User: The target is a putative hydrolase of the HAD superfamily from Nonomuraea, possibly just one domain of it.

Target sequence: MTWIVFDYGNVISADADLWPLIGHTGLEPERFHEAYWRRRLDYDRGDLDSWEYWSHTLDRDVDDDEVERLVELDIAAWSTPNEGTLAILRELQERGTSVGLLSNAPASTADGWDRLPWIAAIERRFYSGRLGMVKPDLEIFEHVAAELGTKDIVFIDDRADNVEGANRAGLTGVLFTGADQLREHLSLM

Starting minibinder, 67 residues: MLVPEKTVRQILIKLIEFFAQNGLEPSDQSPEVFERFYESNRKDFEGLDEEEIDEALEIVGERLLEL

In silico complex, binder last:
């Protein structure tokens, strides 16, 4: 049984809208982007909790109420769907194709996304922050294959290094460049 | 400058993300790093000619060092 496993960011989700976070912090946009990404992989992996991540990002202490707000804004920033990809997901599900998700995301963000109807409908969901592993490391792809009981997996990601990581694990990596390209690759047209 | 400020800022945001995701410090700038960046972000340079691309890369590289 072939699994189609999607990345979340810029594949299922549209481009992130980070402006509400920028507005909350009052940082210059370029400064915010530098701070946001600097420790993001550590946060994605689960090495930092939300207090540690946001304290580093803002270069100050943050209390519980502010962390809760920042986490909510961060979840929301990535919560706009790519409608073209959603249409593909629905077509695959209607055909009885097994569909999964594999995302580098902190556990707190994953909790928020799991409540989105189009995410909740995905049969198997894997998040780096819950696993303590990140793409493109071989370990996370091997974990997903073991959990699904097969290496017959088509993994779709917009980052070449993640696609290469899937290929190294014996999966079939597909670079995502847009929903039309993906439809053609999956022969859904 | 040849390249609009809005375009320069959009490219700078992509450069910041690229350096962070590849474990690069702002001082790790080299022609090879910029070639990798350009090839990974070609859409952000659409409509720019060779001189405009060179100018944009020079400007965003300088701004990255100032952050």
């Amino acid at each position: 049984m072939t699994w189609i496993v999607f990345d979340y960011g810029n594949v299922i989700s549209a481009d992130a809208d980070l402006w509400p976070l920028i507005g909350h912090t009052g940082l210059e946009p370029e400064r915010f982007h530098e701070a946001y990404w600097r420790r993001r992989l550590d946060y994605d992996r689960g090495d930092l909790d939300s207090w540690e991540y946001w304290s580093h990002t803002l270069d100050r202490d943050v209390d519980d109420d502010e962390v809760e707000r920042l986490v909510e804004l961060d979840i929301a920033a990535w919560s706009t769907p790519n409608e073209g990809t959603l249409a593909i997901l629905r077509e695959l599900q209607e055909r009885g194709t097994s569909v999964g998700l594999l995302s580098n995301a902190p556990a707190s963000t994953a909790d928020g996304w799991d409540r989105l109807p189009w995410i909740a409908a995905i049969e198997r969901r894997f998040y780096s922050g819950r696993l303590g592993m990140v793409k493109p490391d071989l370990e996370i792809f091997e974990h997903v294959a073991a959990e699904l009981g097969t290496k017959d997996i088509v993994f779709i990601d917009d980052r070449a290094d993640n696609v290469e990581g899937a290929n190294r694990a014996g999966l079939t990596g597909v670079l995502f460049t847009g929903a039309d390209q993906l439809r053609e690759h999956l022969s859904l047209m | 400058m040849l390249v609009p400020e809005k375009t320069v800022r959009q490219i700078l945001i992509k450069l910041i993300e690229f350096f962070a995701q590849n474990g690069l410090e702002p001082s790790d700038q080299s022609p090879e790093v910029f070639e990798r960046f350009y090839e990974s972000n070609r859409k952000d340079f659409e409509g720019l000619d060779e001189e405009e691309i060179d100018e944009a890369l020079e400007i965003v590289g300088e701004r990255l060092l100032e952050l």

What site does the binder occupy?

Expert: A mostly helical patch of charged and aromatic residues. In the binder's first helix, R9 forms a salt bridge with target E30, and L12 touches the same glutamate. Binder I13 meets target H33, while I16 lies against target E30, H33 and E34. Binder E17 and A20 rest on target W37, and Q21 on target R159. The binder's terminal L67 contacts target E30 and R31. All structures and binding effects here are computed predictions rather than experimental measurements.

User: What does R36->K do in the binder?

Expert: Predicted affinity is about the same. This position is in the second helix, where neither side chain keeps a steady hold on the target. The parent sequence, meaning the best design so far, stays as it is.

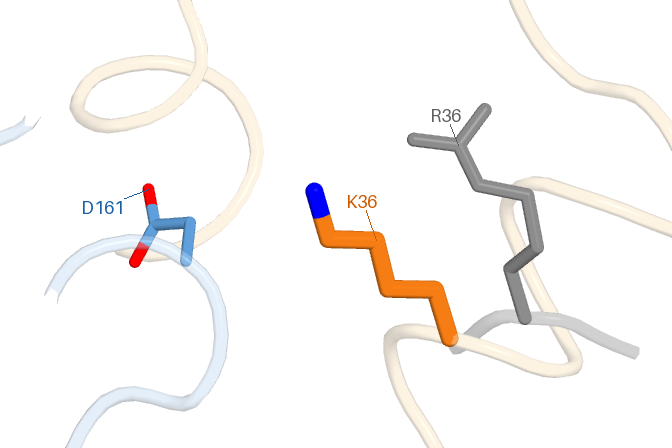
R36->K with target D161, showing the old side chain in gray, the new one in orange and the target residue in blue. These views use one predicted model apiece and draw its polar contacts as dashes; the discussion ignores those that don't recur across predictions.

User: And I16->Q?

Expert: Predicted affinity is far lower, so isoleucine stays. It fits against target E30, H33 and E34, whereas the mutant cannot be placed reliably. A polar amide probably substitutes poorly for hydrocarbon against the histidine ring and the glutamates' carbon stems.

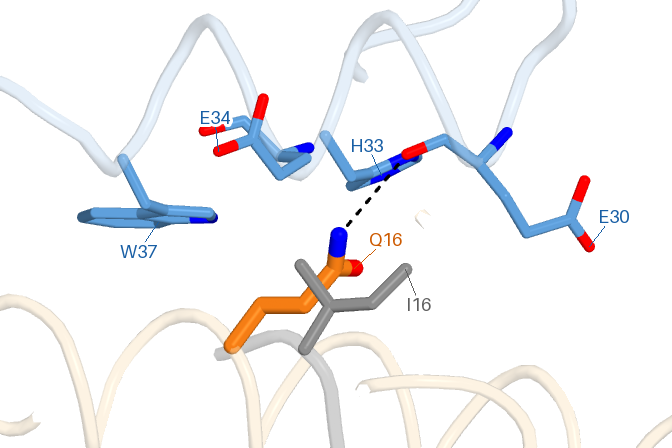
I16->Q with target E30, H33, E34 and W37.

User: What about L67->H?

Expert: This mutant has lower predicted affinity and is set aside. Leucine, in the terminal loop, touches target E30 and R31 and makes a backbone hydrogen bond with R31. With histidine the binding arrangement is uncertain, perhaps because leucine's nonpolar bulk helps seat the chain's end.

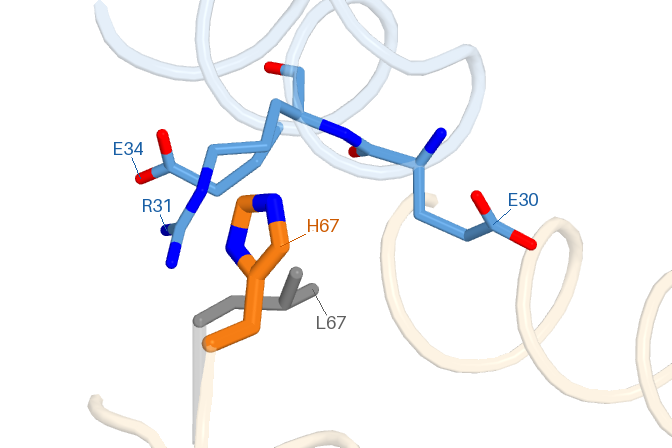
L67->H, overlaid on the parent's pose, with target E30, R31 and E34.

User: How does I13->P fare?

Expert: Predicted affinity is essentially unchanged, and isoleucine remains. Both residues touch target H33. Elsewhere, binder K14 gains a salt bridge to target D15, but binder D44 approaches that same negative charge and R9 loses its bridge to target E30. These shifts may cancel.

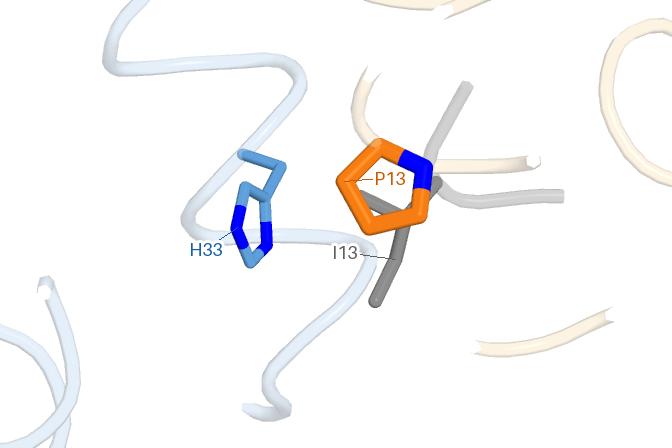
I13->P with target H33.

User: And Q21->R?

Expert: There is no real change in predicted affinity, so Q21 stays. Arginine keeps the contact with target R159 and adds W37, but brings two positive charges together, which may offset the gain. Binder L67 also stops resting against target R31.

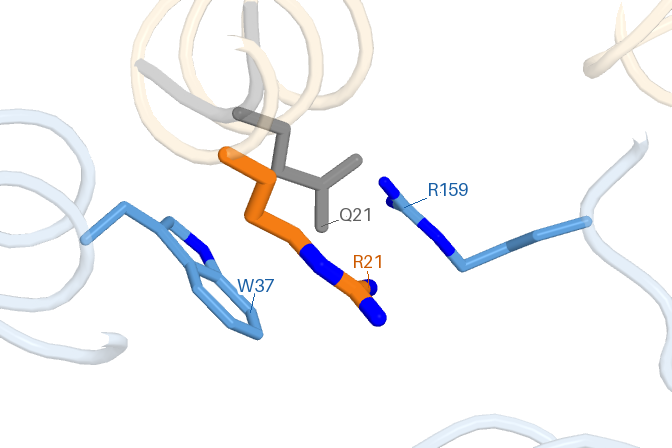
Q21->R with target W37 and R159.

User: What happens with I16->H?

Expert: Predicted affinity is much lower, and the parent sequence stands. Isoleucine's fit against target E30, H33 and E34 gives way to an uncertain binding mode. Together with the glutamine result, this suggests a need for a nonpolar side chain here.

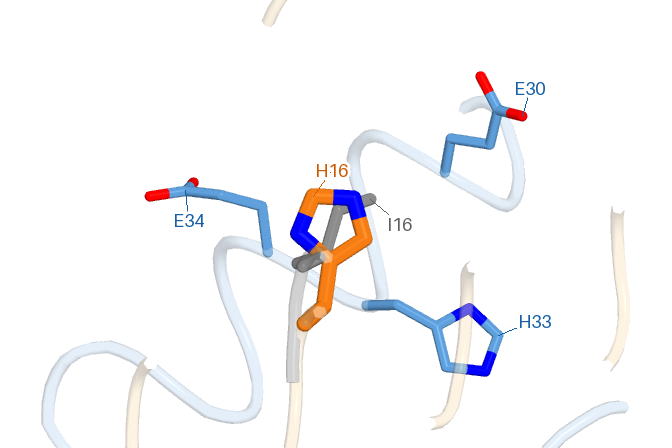
I16->H with target E30, H33 and E34.

User: What about I13->F?

Expert: Predicted affinity is far higher, and this mutant becomes the parent sequence. Isoleucine reaches only target H33, while phenylalanine also meets W19, P29 and E30. Its broad ring plausibly suits a surface lined with tryptophan, proline and histidine rings. Binder K14 also gains a salt bridge to target D15.

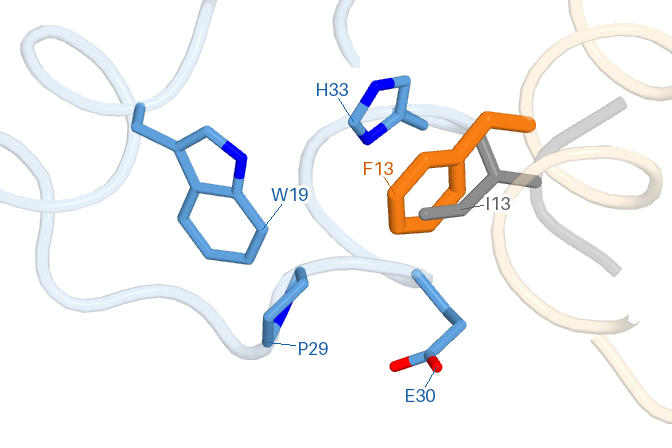
I13->F with target W19, P29, E30 and H33.

User: And F13->D?

Expert: The substitution gives far lower predicted affinity and is dropped. In place of the ring's contacts with target W19, P29, E30 and H33, no dependable arrangement emerges. Aspartate is probably too small to cover that surface, and E30 may repel it.

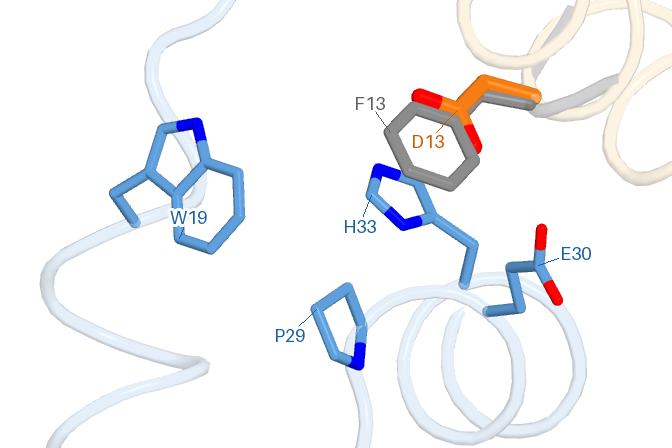
F13->D with target W19, P29, E30 and H33.

User: What does E17->Q do?

Expert: Predicted affinity is higher, so Q17 joins the parent sequence. Both side chains lie against target W37, and binder Q21 loses a hydrogen bond to target R159, so the contacts do not explain the gain. Removing a negative charge near target D15 may help.

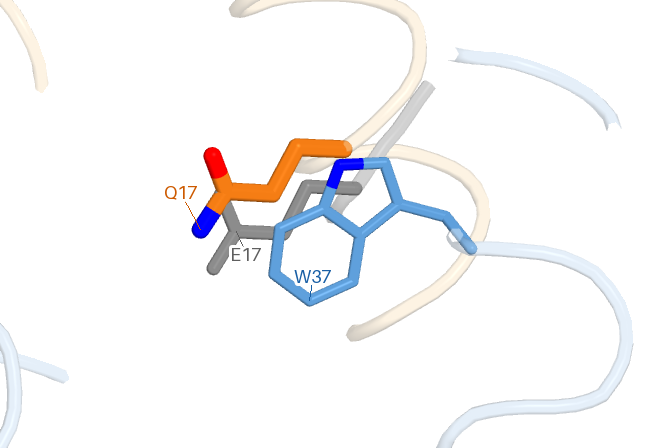
E17->Q with target W37.

User: How about L67->G?

Expert: Predicted affinity comes out lower, and leucine is retained. It leans on target R31 and shares a backbone hydrogen bond with it, while glycine makes no lasting contact. The salt bridge from binder R9 to target E30 also disappears. A more flexible terminus may be responsible.

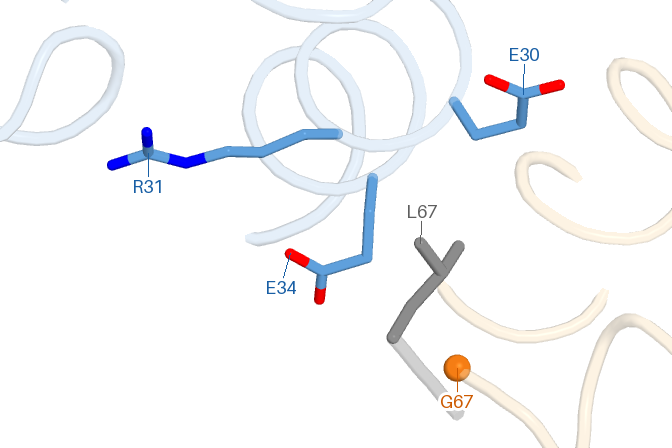
L67->G with target E30, R31 and E34.

User: And Q17->R?

Expert: This mutant has higher predicted affinity and becomes the parent sequence. Arginine preserves the contact with target W37 and adds a salt bridge to target D15, while binder I16 picks up contact with target E30. A long stem with a positive tip seems suited to both the ring and the acid.

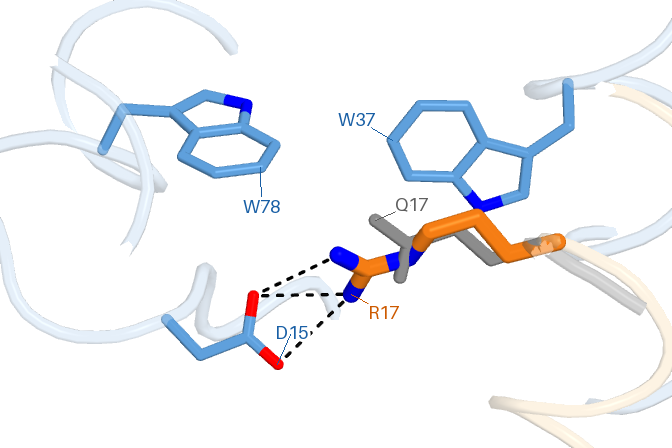
Q17->R with target D15, W37 and W78.

User: What comes of A20->V?

Expert: Predicted affinity holds roughly level, so alanine stays. Valine extends the contact from target W37 to E34 and R38. Binder Q21 shifts onto W37 and hydrogen-bonds to target R159 instead of resting against it. However, binder R17 loses its bridge to target D15 and nears the positive R159, possibly cancelling any benefit.

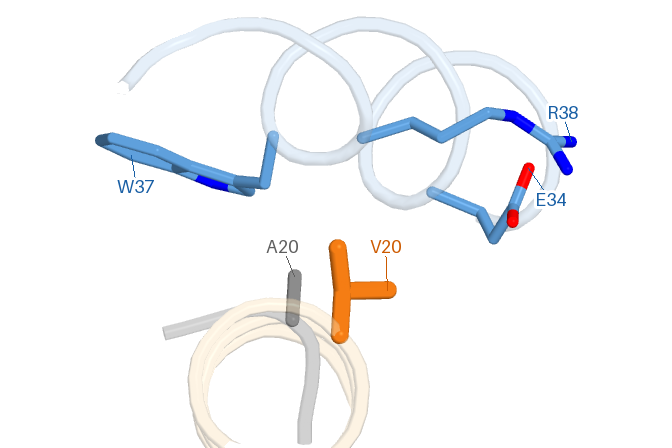
A20->V with target E34, W37 and R38.

User: What about F13->R?

Expert: Predicted affinity is lower, leaving the parent sequence in place. Arginine still reaches target W19, E30 and H33 and forms a salt bridge with E30, but misses P29. The charge pair apparently cannot replace the ring's fit.

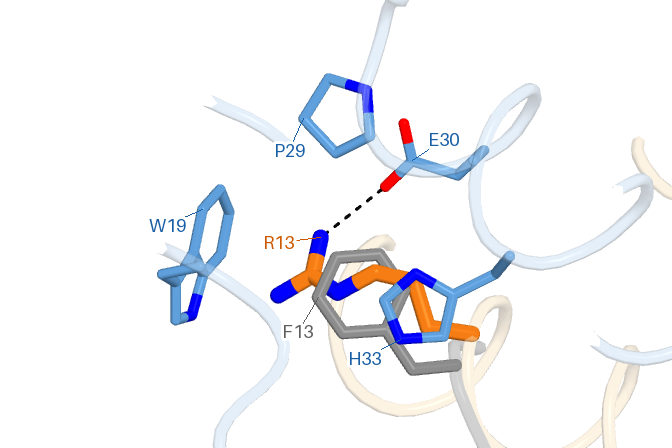
F13->R with target W19, P29, E30 and H33.

User: And R17->T?

Expert: The result is far lower predicted affinity, so arginine remains. Threonine touches target W37 and hydrogen-bonds to it and H33, but lacks the bridge to target D15. That loss alone seems insufficient, since glutamine lacks the bridge too. Threonine's short, branched shape and weak helix preference may add to the cost.

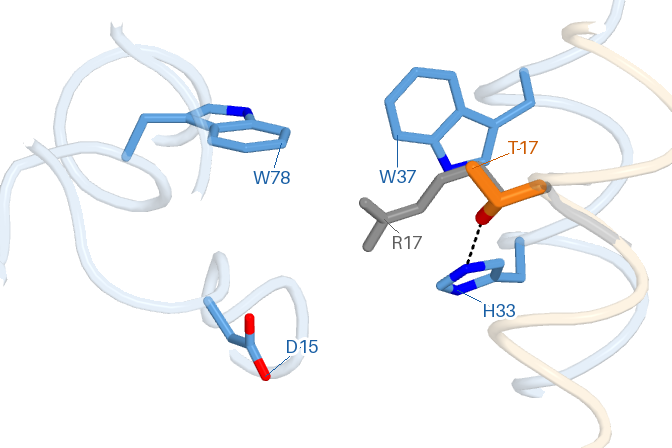
R17->T with target D15, H33, W37 and W78.

User: How does K43->A fare?

Expert: It leaves predicted affinity about where it is and is not adopted. Neither lysine nor alanine at this second-helix position engages the target consistently.

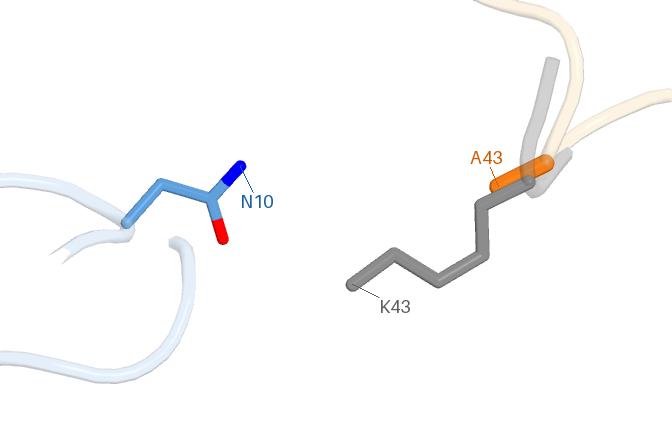
K43->A with target N10.

User: What does F13->Q do?

Expert: Predicted affinity is lower, and phenylalanine stays. Glutamine keeps target H33 but gives up W19, P29 and E30, probably because its slender, polar side chain covers less surface.

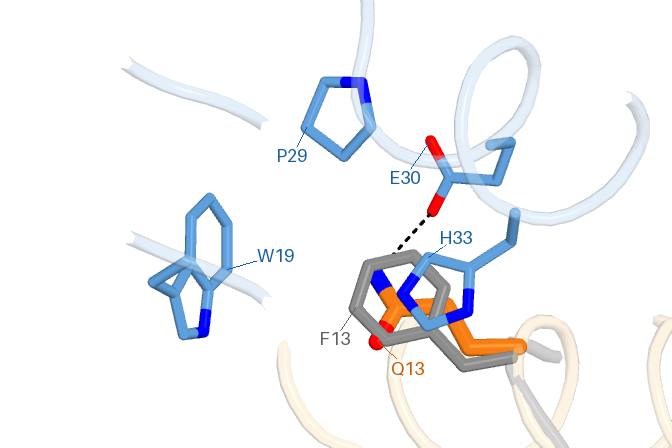
F13->Q with target W19, P29, E30 and H33.

User: And F13->I?

Expert: Restoring the starting residue gives lower predicted affinity, so it is not kept. Contact with target W19, P29 and E30 disappears, leaving H33. Binder K14 loses its bridge to target D15, though Q21 gains a backbone hydrogen bond with target R159. The ring appears to matter with R17 present too.

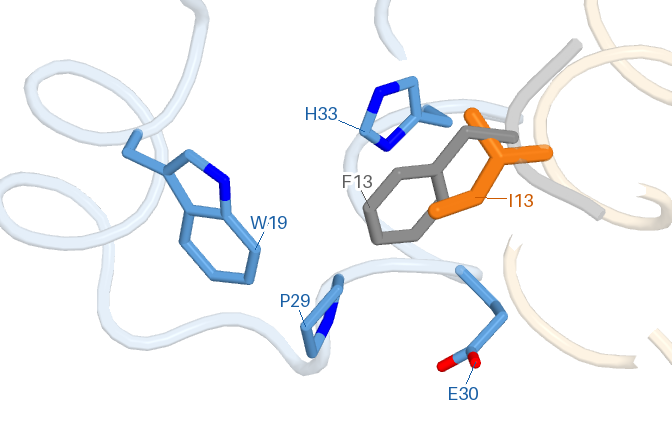
F13->I with target W19, P29, E30 and H33.

User: Which design is best overall?

Expert: The one carrying I13->F + E17->R, the latter reached through glutamine. Its predicted affinity is far higher than the starting design's, and its interface is modelled with confidence.

Final sequence: MLVPEKTVRQILFKLIRFFAQNGLEPSDQSPEVFERFYESNRKDFEGLDEEEIDEALEIVGERLLEL

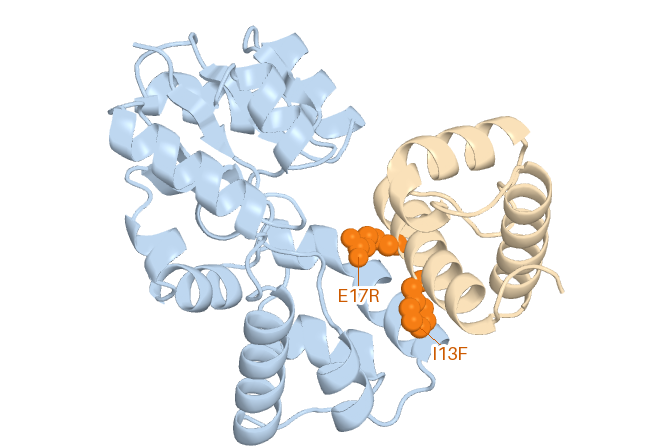
The final complex, with the target in pale blue, the binder in pale orange and the side chains from I13->F + E17->R as orange spheres.

User: What does this target want from a binder?

Expert: The predictions favor an interface carried by binder positions 13, 16 and 17 in the first helix. They prefer an aromatic phenylalanine at 13 against target W19, P29, E30 and H33, a nonpolar isoleucine at 16 against target E30, H33 and E34, and a long, positive arginine at 17 spanning target W37 and D15. Binder R9 and K14 add salt bridges to target E30 and D15 respectively, and leucine is preferred at 67.

They disfavor aspartate most strongly at 13, along with glutamine or histidine at 16 and threonine at 17. Arginine, glutamine or isoleucine at 13, and histidine or glycine at 67, also lower predicted affinity. The larger side chains tried at 20 and 21 bring no clear benefit, so extra contact is best weighed against the like charges it brings together.